A methionine sits exposed at the start of a helix in this target, a response regulator from Bacteroidota, with two aspartates just before it and a largely nonpolar face beyond.

The target sequence is: MEKINTICLIDDDMIFRYLTQTIITKTHLVKDIDAFSNGLDAINFLKAVSVNDGKLPDIILLDLFMPIMDGWGFLKEYEKLQPKLSKKIPIYIVTSSIDPADIQKSKAINLVIDFIVKPMTKETFLQIMHSHTTNKFH

The starting design, a 70-residue minibinder, is: MLRKIRMIITNPDGSQKIKDREYPLETFEKIKELIEEFRDDPEILKELNVEIELYENDEFLYDIVIKKPQ

Here is the predicted structure of the unmutated complex.
Amino acid sequence: MEKINTICLIDDDMIFRYLTQTIITKTHLVKDIDAFSNGLDAINFLKAVSVNDGKLPDIILLDLFMPIMDGWGFLKEYEKLQPKLSKKIPIYIVTSSIDPADIQKSKAINLVIDFIVKPMTKETFLQIMHSHTTNKFH
Amino acid sequence: MLRKIRMIITNPDGSQKIKDREYPLETFEKIKELIEEFRDDPEILKELNVEIELYENDEFLYDIVIKKPQ
């Protein structure tokens, strides 16, 4: 299974961030994690590094329910930013529950790959990594 | 039915971050299982002292401590 450089983790819950970062770190498949507690800080980071391909994340893990800018707000701003990025970055929504309306809405967004129910498990993360490394489209 | 988890992170300089969150029972149990796995896993780097306090009906049940040995 191929290693990646950076995951961007966007989740306002300190407990879930700790759990997710700990799981990811113990796999040794990811060099760095850039963590944000809201969508605004995450989108501003992506704007700041947009011309630096080496600092852009390889995967985004995105919570939907956050203060300041929620996950839908992030996706709206990311859609505007995406044409300026040097690569397409797959987005996985990581949420407390699967609401059929949220699932249906996310299917209209080509960059959203899947929904993951919190908390992230090692098994689920390994499935993400397997899908990422075997999926040759970009 | 919601259950409370309190996370306490103690930094090397002694400062602490404390966060309380409530979760549905199913989520609470999954979090408890993960934290117990982390406590028992020798490969998890324990650079920070992490304490997880578990509550039921506003009563303290027990804590799980993930910390660097003294």
């Amino acid at each position: 299974m191929e290693k990646i450089n950076t995951i961007c983790l966007i989740d306002d819950d300190m407990i879930f961030r700790y759990l997710t970062q700990t799981i990811i770190t113990k796999t040794h498949l990811v060099k760095d994690i850039d963590a944000f507690s809201n969508g605004l800080d995450a989108i501003n980071f992506l704007k700041a590094v947009s011309v630096n391909d080496g600092k852009l994340p390889d995967i985004i893990l995105l919570d939907l329910f956050m203060p300041i800018m929620d996950g839908w707000g992030f996706l709206k701003e990311y859609e505007k930013l995406q044409p300026k990025l040097s690569k397409k970055i797959p987005i996985y929504i990581v949420t407390s529950s699967i609401d059929p309306a949220d699932i249906q809405k996310s299917k209209a967004i080509n960059l959203v790959i899947d929904f993951i129910v919190k908390p992230m498990t090692k098994e689920t993360f390994l499935q993400i990594m397997h899908s990422h490394t075997t999926n040759k489209f970009h | 039915m919601l259950r409370k988890i309190r996370m306490i992170i103690t930094n090397p300089d002694g400062s602490q971050k404390i966060k309380d969150r409530e979760y549905p029972l199913e989520t609470f149990e999954k979090i408890k299982e993960l934290i117990e796995e982390f406590r028992d896993d020798p490969e998890i780097l324990k650079e920070l002292n992490v304490e997880i306090e578990l509550y039921e009906n506003d009563e303290f049940l027990y804590d799980i401590v993930i910390k660097k040995p003294q």

The binder lays its strands and first helix against that face. Each mutant is compared with the parent, the best design so far. All structures and binding effects here are a computer model's plausible estimates, and none has been measured.

What does I44V+D63E do to the starting design?

It is predicted to boost binding. In a binder loop, the smaller V44 keeps target T22 but lets go of target K26, which gains a salt bridge with binder E37. Binder E43 also gains a hydrogen bond to target H28. Position 63, on strand 4, has no lasting contact either way, but neither swap is tested alone. This mutant becomes the parent.

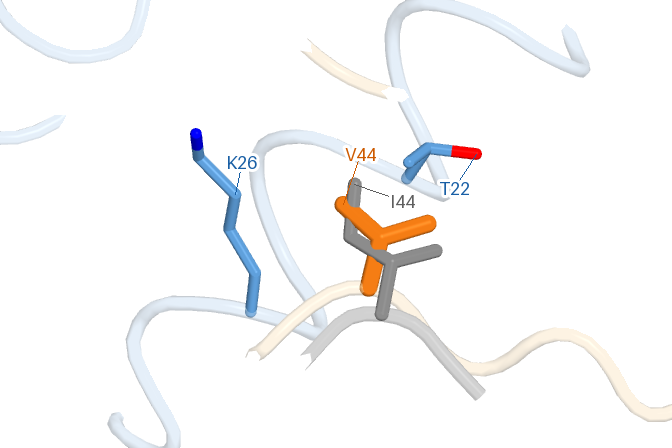
I44V beside target T22 and K26, with the old side chain gray, the new one orange and target residues blue. Here and below, any dashes link polar atoms that lie close in one sampled model; the text counts only contacts that most of the models share.

How does M7N+I66V fare?

Predicted binding diminishes sharply. On strand 1, binder M7 lies against target M14, I15 and Y18, whereas asparagine reaches only I15. A short, polar side chain probably covers this greasy patch poorly. Position 66, on strand 4, only grazes target Y18 before and after.

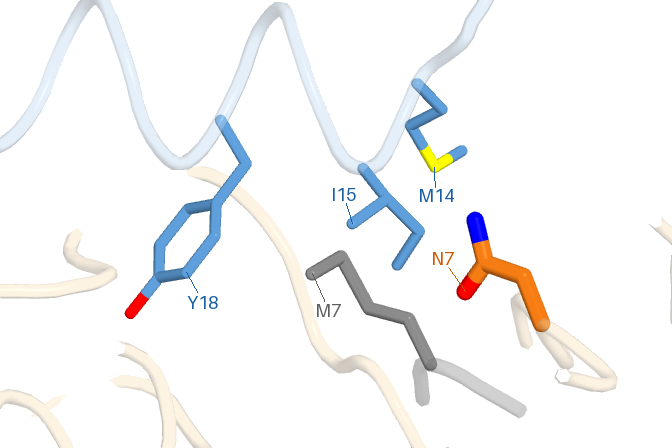
M7N with target M14, I15 and Y18.

What follows from I5A+K46L?

The pair is predicted to diminish binding greatly. Binder I5, on strand 1, rests on target I15, which alanine scarcely reaches. The new loop leucine finds target Y18, but binder I35 loses target Y18 and L19. The added contact apparently cannot repay the lost packing.

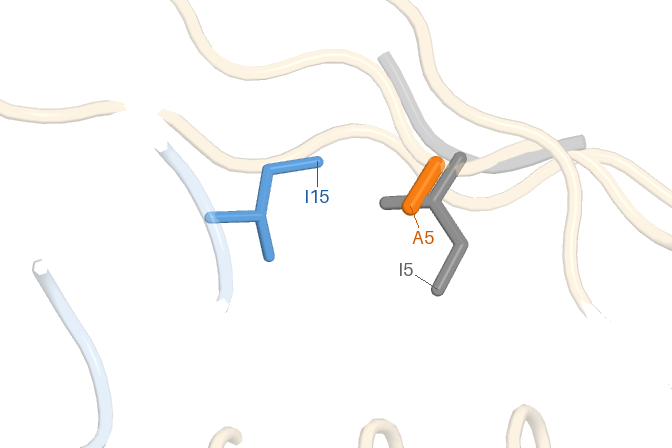
I5A next to target I15.

And if the swaps are M7H+K67G?

Modelled binding is much diminished. Histidine keeps target M14 and I15 but loses Y18, while loop position 67 makes no stable contact in either form. A rigid, polar ring seems a poor substitute for flexible methionine.

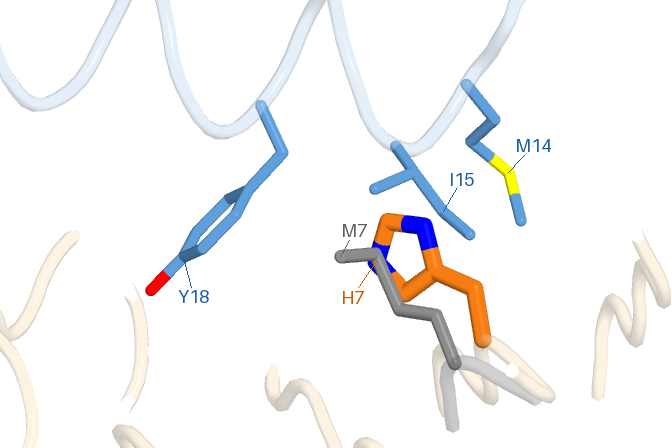
M7H among target M14, I15 and Y18.

Which way does I18Q+L34F move binding?

It is expected to diminish it steeply. On helix 1, F34 keeps leucine's contacts with target L19 and P119 and adds I23 and T121, but binder T27 loses target F16. Binder position 18, on strand 2, just brushes target M14 either way. The larger ring may disturb how the helix sits, though the contacts do not clearly explain the drop.

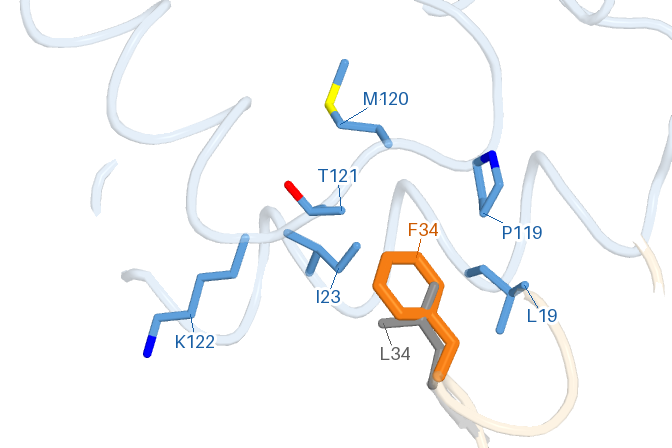
L34F with target L19, I23 and P119 through K122.

What is the effect of I35Q+D41L?

Binding is predicted to diminish severely, and the binder can no longer be placed reliably. In the parent, I35 on helix 1 touches target Y18 and L19, and loop residue D41 forms a salt bridge with target K26. Each swap removes the chemistry suited to its partners, so either could be responsible.

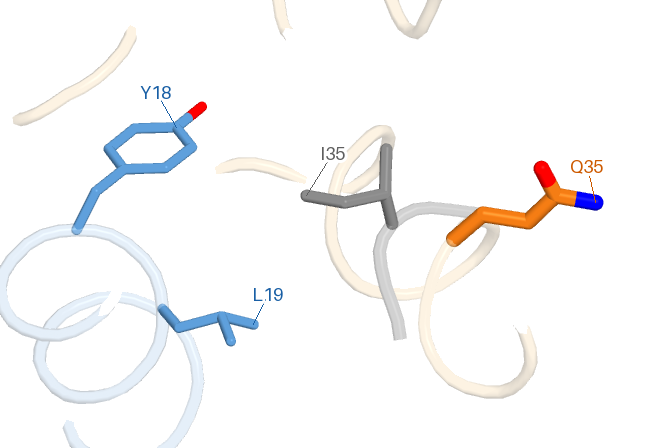
I35Q near target Y18 and L19.

What happens when K19E+K30E reverses two charges?

The prediction is a boost in binding. On strand 2, binder E19 still leans on target M14 and adds a hydrogen bond to its backbone, which may outweigh the like charge of target D13 nearby. Binder R21 gains a hydrogen bond to the backbone of target D12. Position 30, on helix 1, meets target P119 with either charge. This mutant is the new parent.

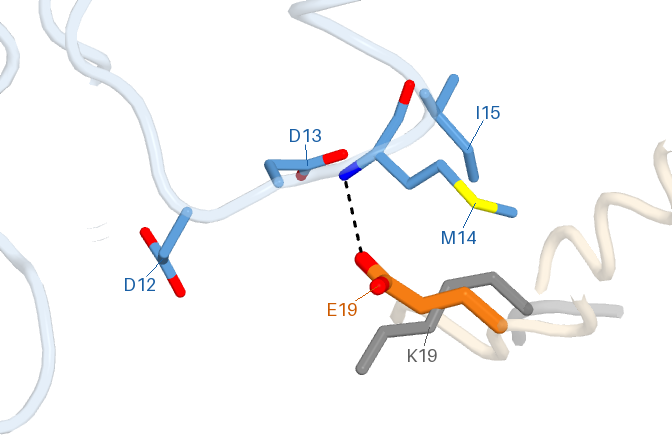
K19E beside target D12, D13, M14 and I15.

How does E30K+I66V compare with that parent?

Predicted binding is essentially unchanged, and the parent stays. Binder residue 30 still touches target P119, and residue 66 still skims target Y18. This suggests that K19E supplied the preceding gain, and that M7N caused the loss in M7N+I66V.

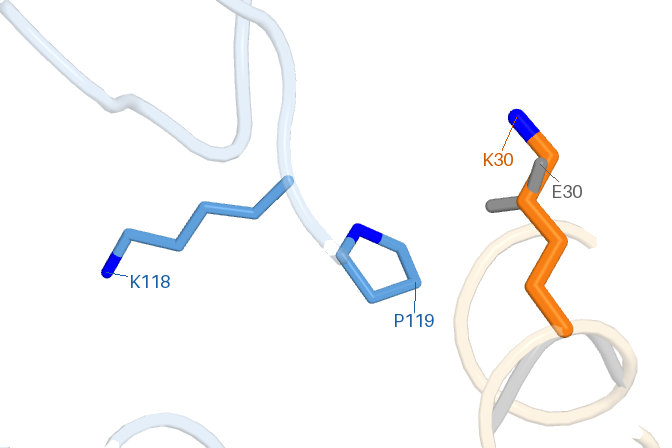
E30K with target K118 and P119.

What comes of R21H+F38N?

These swaps are predicted to diminish binding heavily. On strand 2, histidine loses arginine's salt bridges to target D12 and D13. On helix 1, N38 hydrogen-bonds to target K26 but gives up the phenylalanine's contacts with target Y18, L19 and I23. Charge pairing and nonpolar cover vanish together, so their costs cannot be separated.

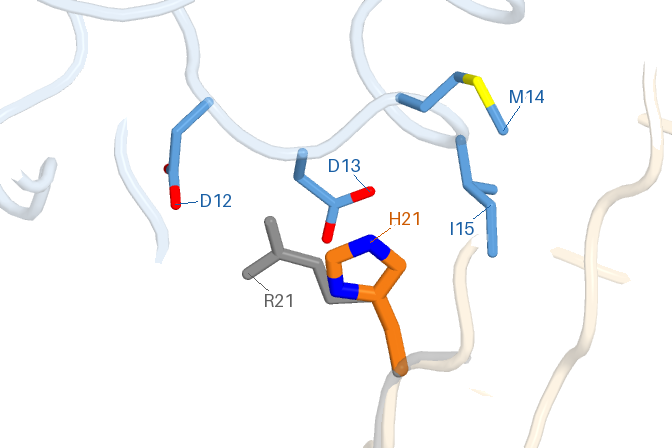
R21H facing target D12, D13, M14 and I15.

Where does M7N+E30K land?

It diminishes binding in the model. Binder N7 retains only target M14, and binder I5 and R21 both lose target I15. Since E30K looks harmless alongside I66V, the missing methionine is the likely cause.

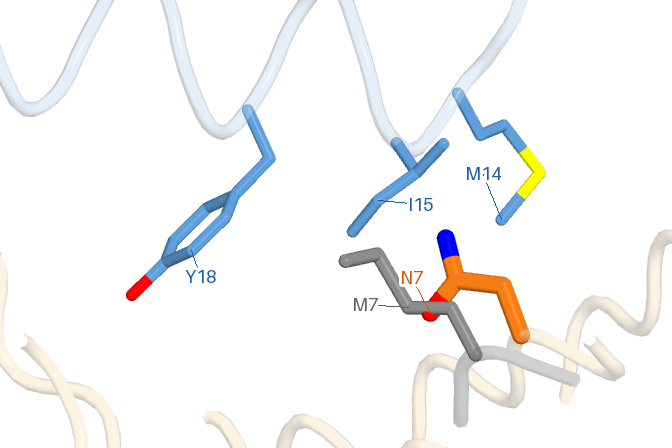
M7N against target M14, I15 and Y18.

What about R21S+I66W?

Computed binding is greatly diminished. Serine is too short to do more than graze target D13 and I15, and it has no charge to offer the aspartates. Tryptophan at binder position 66, for all its size, hardly meets target Y18, so it probably offers little in return.

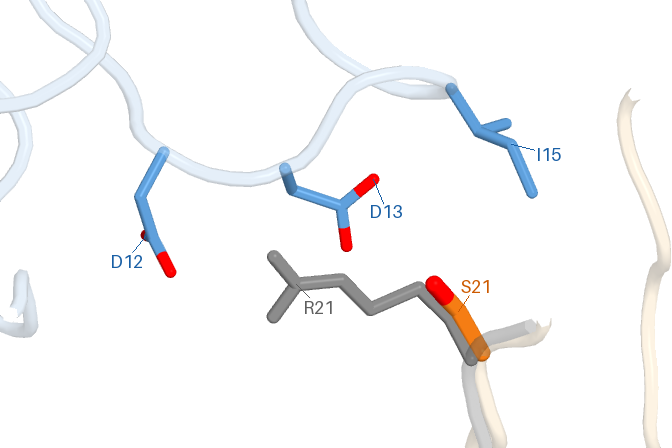
R21S with target D12, D13 and I15.

What does restoring two starting residues, E19K+V44I, do?

It is predicted to diminish binding by a wide margin. Binder K19 stays against target M14, but lysine cannot accept a hydrogen bond from its backbone. Binder I44 now only brushes target T22, where valine sits snugly. The result fits both earlier gains without showing which matters more.

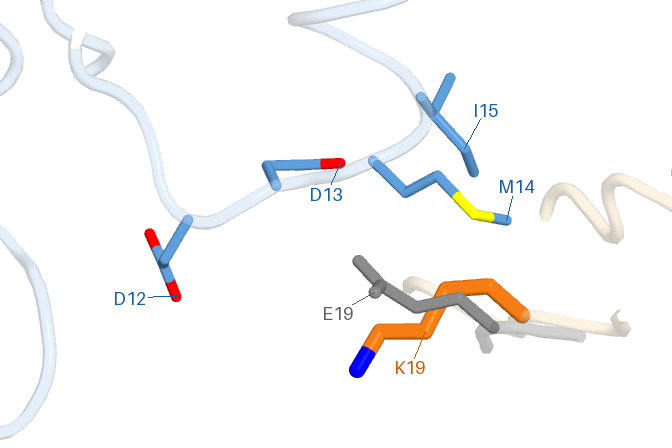
E19K near target D12, D13, M14 and I15.

How does the parent respond to M7F+V44I?

Its predicted binding diminishes sharply, and the binder shifts on the target. Binder F7 touches target I15 and L19 but leaves M14 and Y18, while residue 44 moves from target T22 to T25 and K26. Binder E19 also loses its hydrogen bond. Shape may matter at position 7 as much as greasiness, though V44I could share the blame.

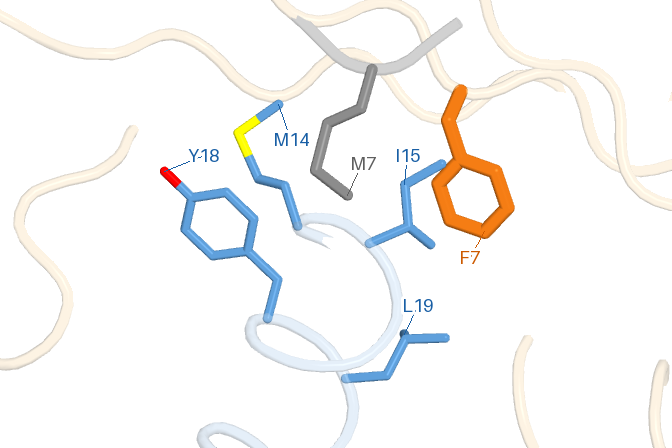
M7F among target M14, I15, Y18 and L19.

What should be expected of F38E+D41H?

Much diminished binding, according to the prediction. Binder E38 forms a salt bridge with target K26 and keeps Y18 and T22, but loses L19 and I23. Binder H41 trades aspartate's bridge to that lysine for a backbone hydrogen bond. In effect a salt bridge is relocated, apparently at the price of nonpolar packing.

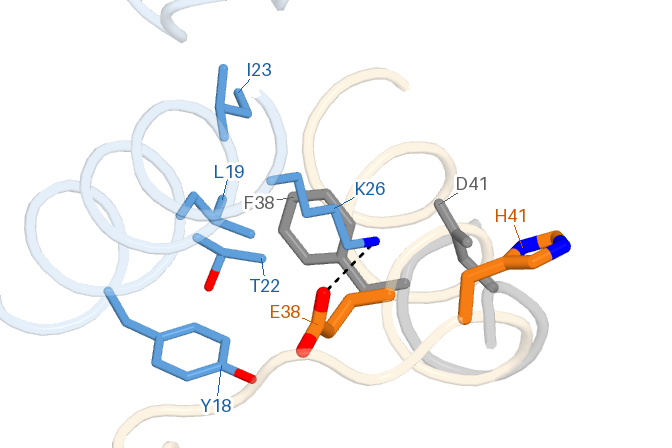
F38E+D41H with target Y18, L19, T22, I23 and K26.

How does R21H+Y23F turn out?

It is predicted to diminish binding drastically, leaving no dependable arrangement of the complex. In the parent, strand 2 residues R21 and Y23 both engage target D13, by a salt bridge and a hydrogen bond. Histidine is shorter and mostly neutral, and phenylalanine lacks the hydroxyl, so that aspartate plausibly loses both partners.

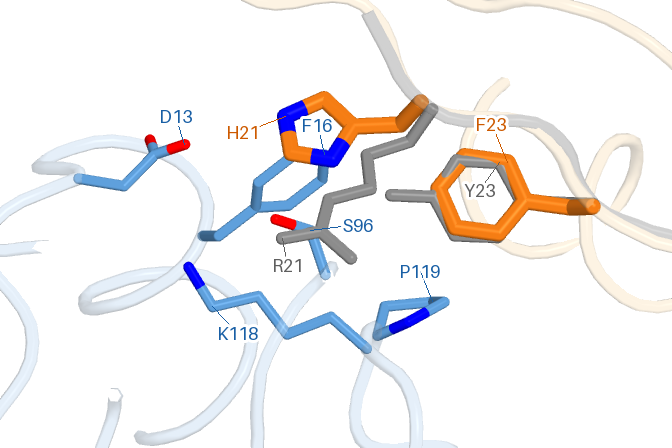
R21H+Y23F, with the old binder laid onto the new pose, near target D13, F16, S96, K118 and P119.

What does I5V+R21L bring?

Binding is strongly diminished in the model. Binder V5 still reaches target I15, and L21 still lies against target D13 and I15, but the salt bridges are gone, as is the hydrogen bond from binder E19. Packing alone seems insufficient at position 21.

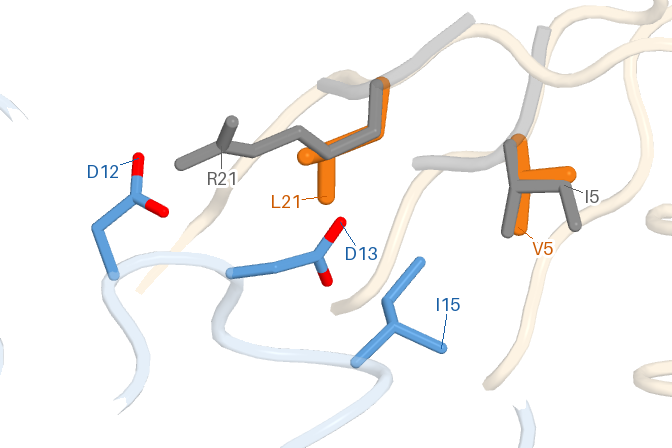
I5V+R21L beside target D12, D13 and I15.

How does the loop pair V44A+L45H perform?

It is expected to diminish binding substantially. Alanine scarcely reaches target T22, which valine contacts well, and histidine loses leucine's faint touch on target T25. These changes look small for so large an effect, so the loop's own shape may also suffer.

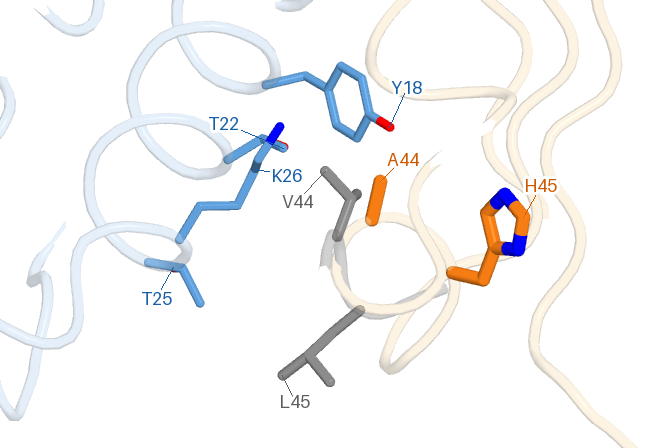
V44A+L45H with target Y18, T22, T25 and K26.

What results from E19M+L34M?

Predicted binding diminishes greatly. Binder M19 touches target M14 and Y18 but gives up the backbone hydrogen bond, and binder M7 and I9 both lose target M14. Binder M34 adds target F16 and M120. The new contacts apparently do not make up for the loosened hold on the target's M14.

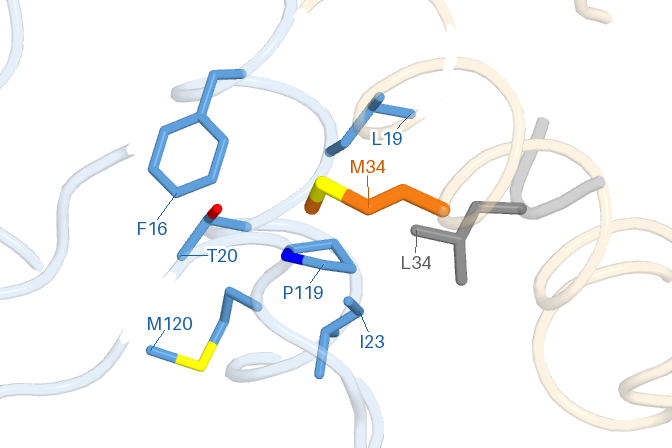
L34M among target F16, L19, T20, I23, P119 and M120.

The best design overall carries K19E+K30E+I44V+D63E, which together are predicted to boost binding greatly over the start.

Its sequence is: MLRKIRMIITNPDGSQKIEDREYPLETFEEIKELIEEFRDDPEVLKELNVEIELYENDEFLYEIVIKKPQ

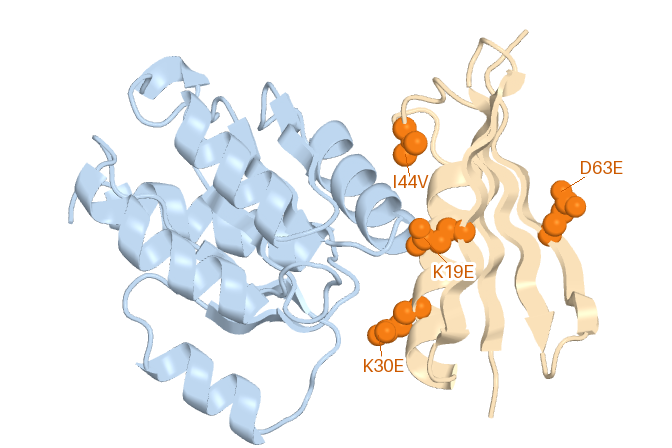
The whole final complex, with the target pale blue, the binder pale orange and side chains that differ from the start as orange spheres.

The predictions favor a binder that covers the target's nonpolar face and makes polar contacts at both ends. At one end, binder R21 pairs with target D12 and D13, supported by the hydroxyl of binder Y23, while binder E19 bonds to the backbone of target M14. In the middle, binder I5 and a flexible M7 cover target M14, I15 and Y18, and nonpolar I31, L34, I35 and F38 on the binder helix cover the stretch from target F16 to I23. At the other end, a compact binder V44 fits target T22, and acidic D41 meets target K26.

Binder position 30 appears to accept either charge. The predictions argue against replacing the arginine at 21, making packing residues smaller or polar, and putting rings at 7 or 34 in the hope that more bulk means a better fit, although each of these lessons rests on paired swaps.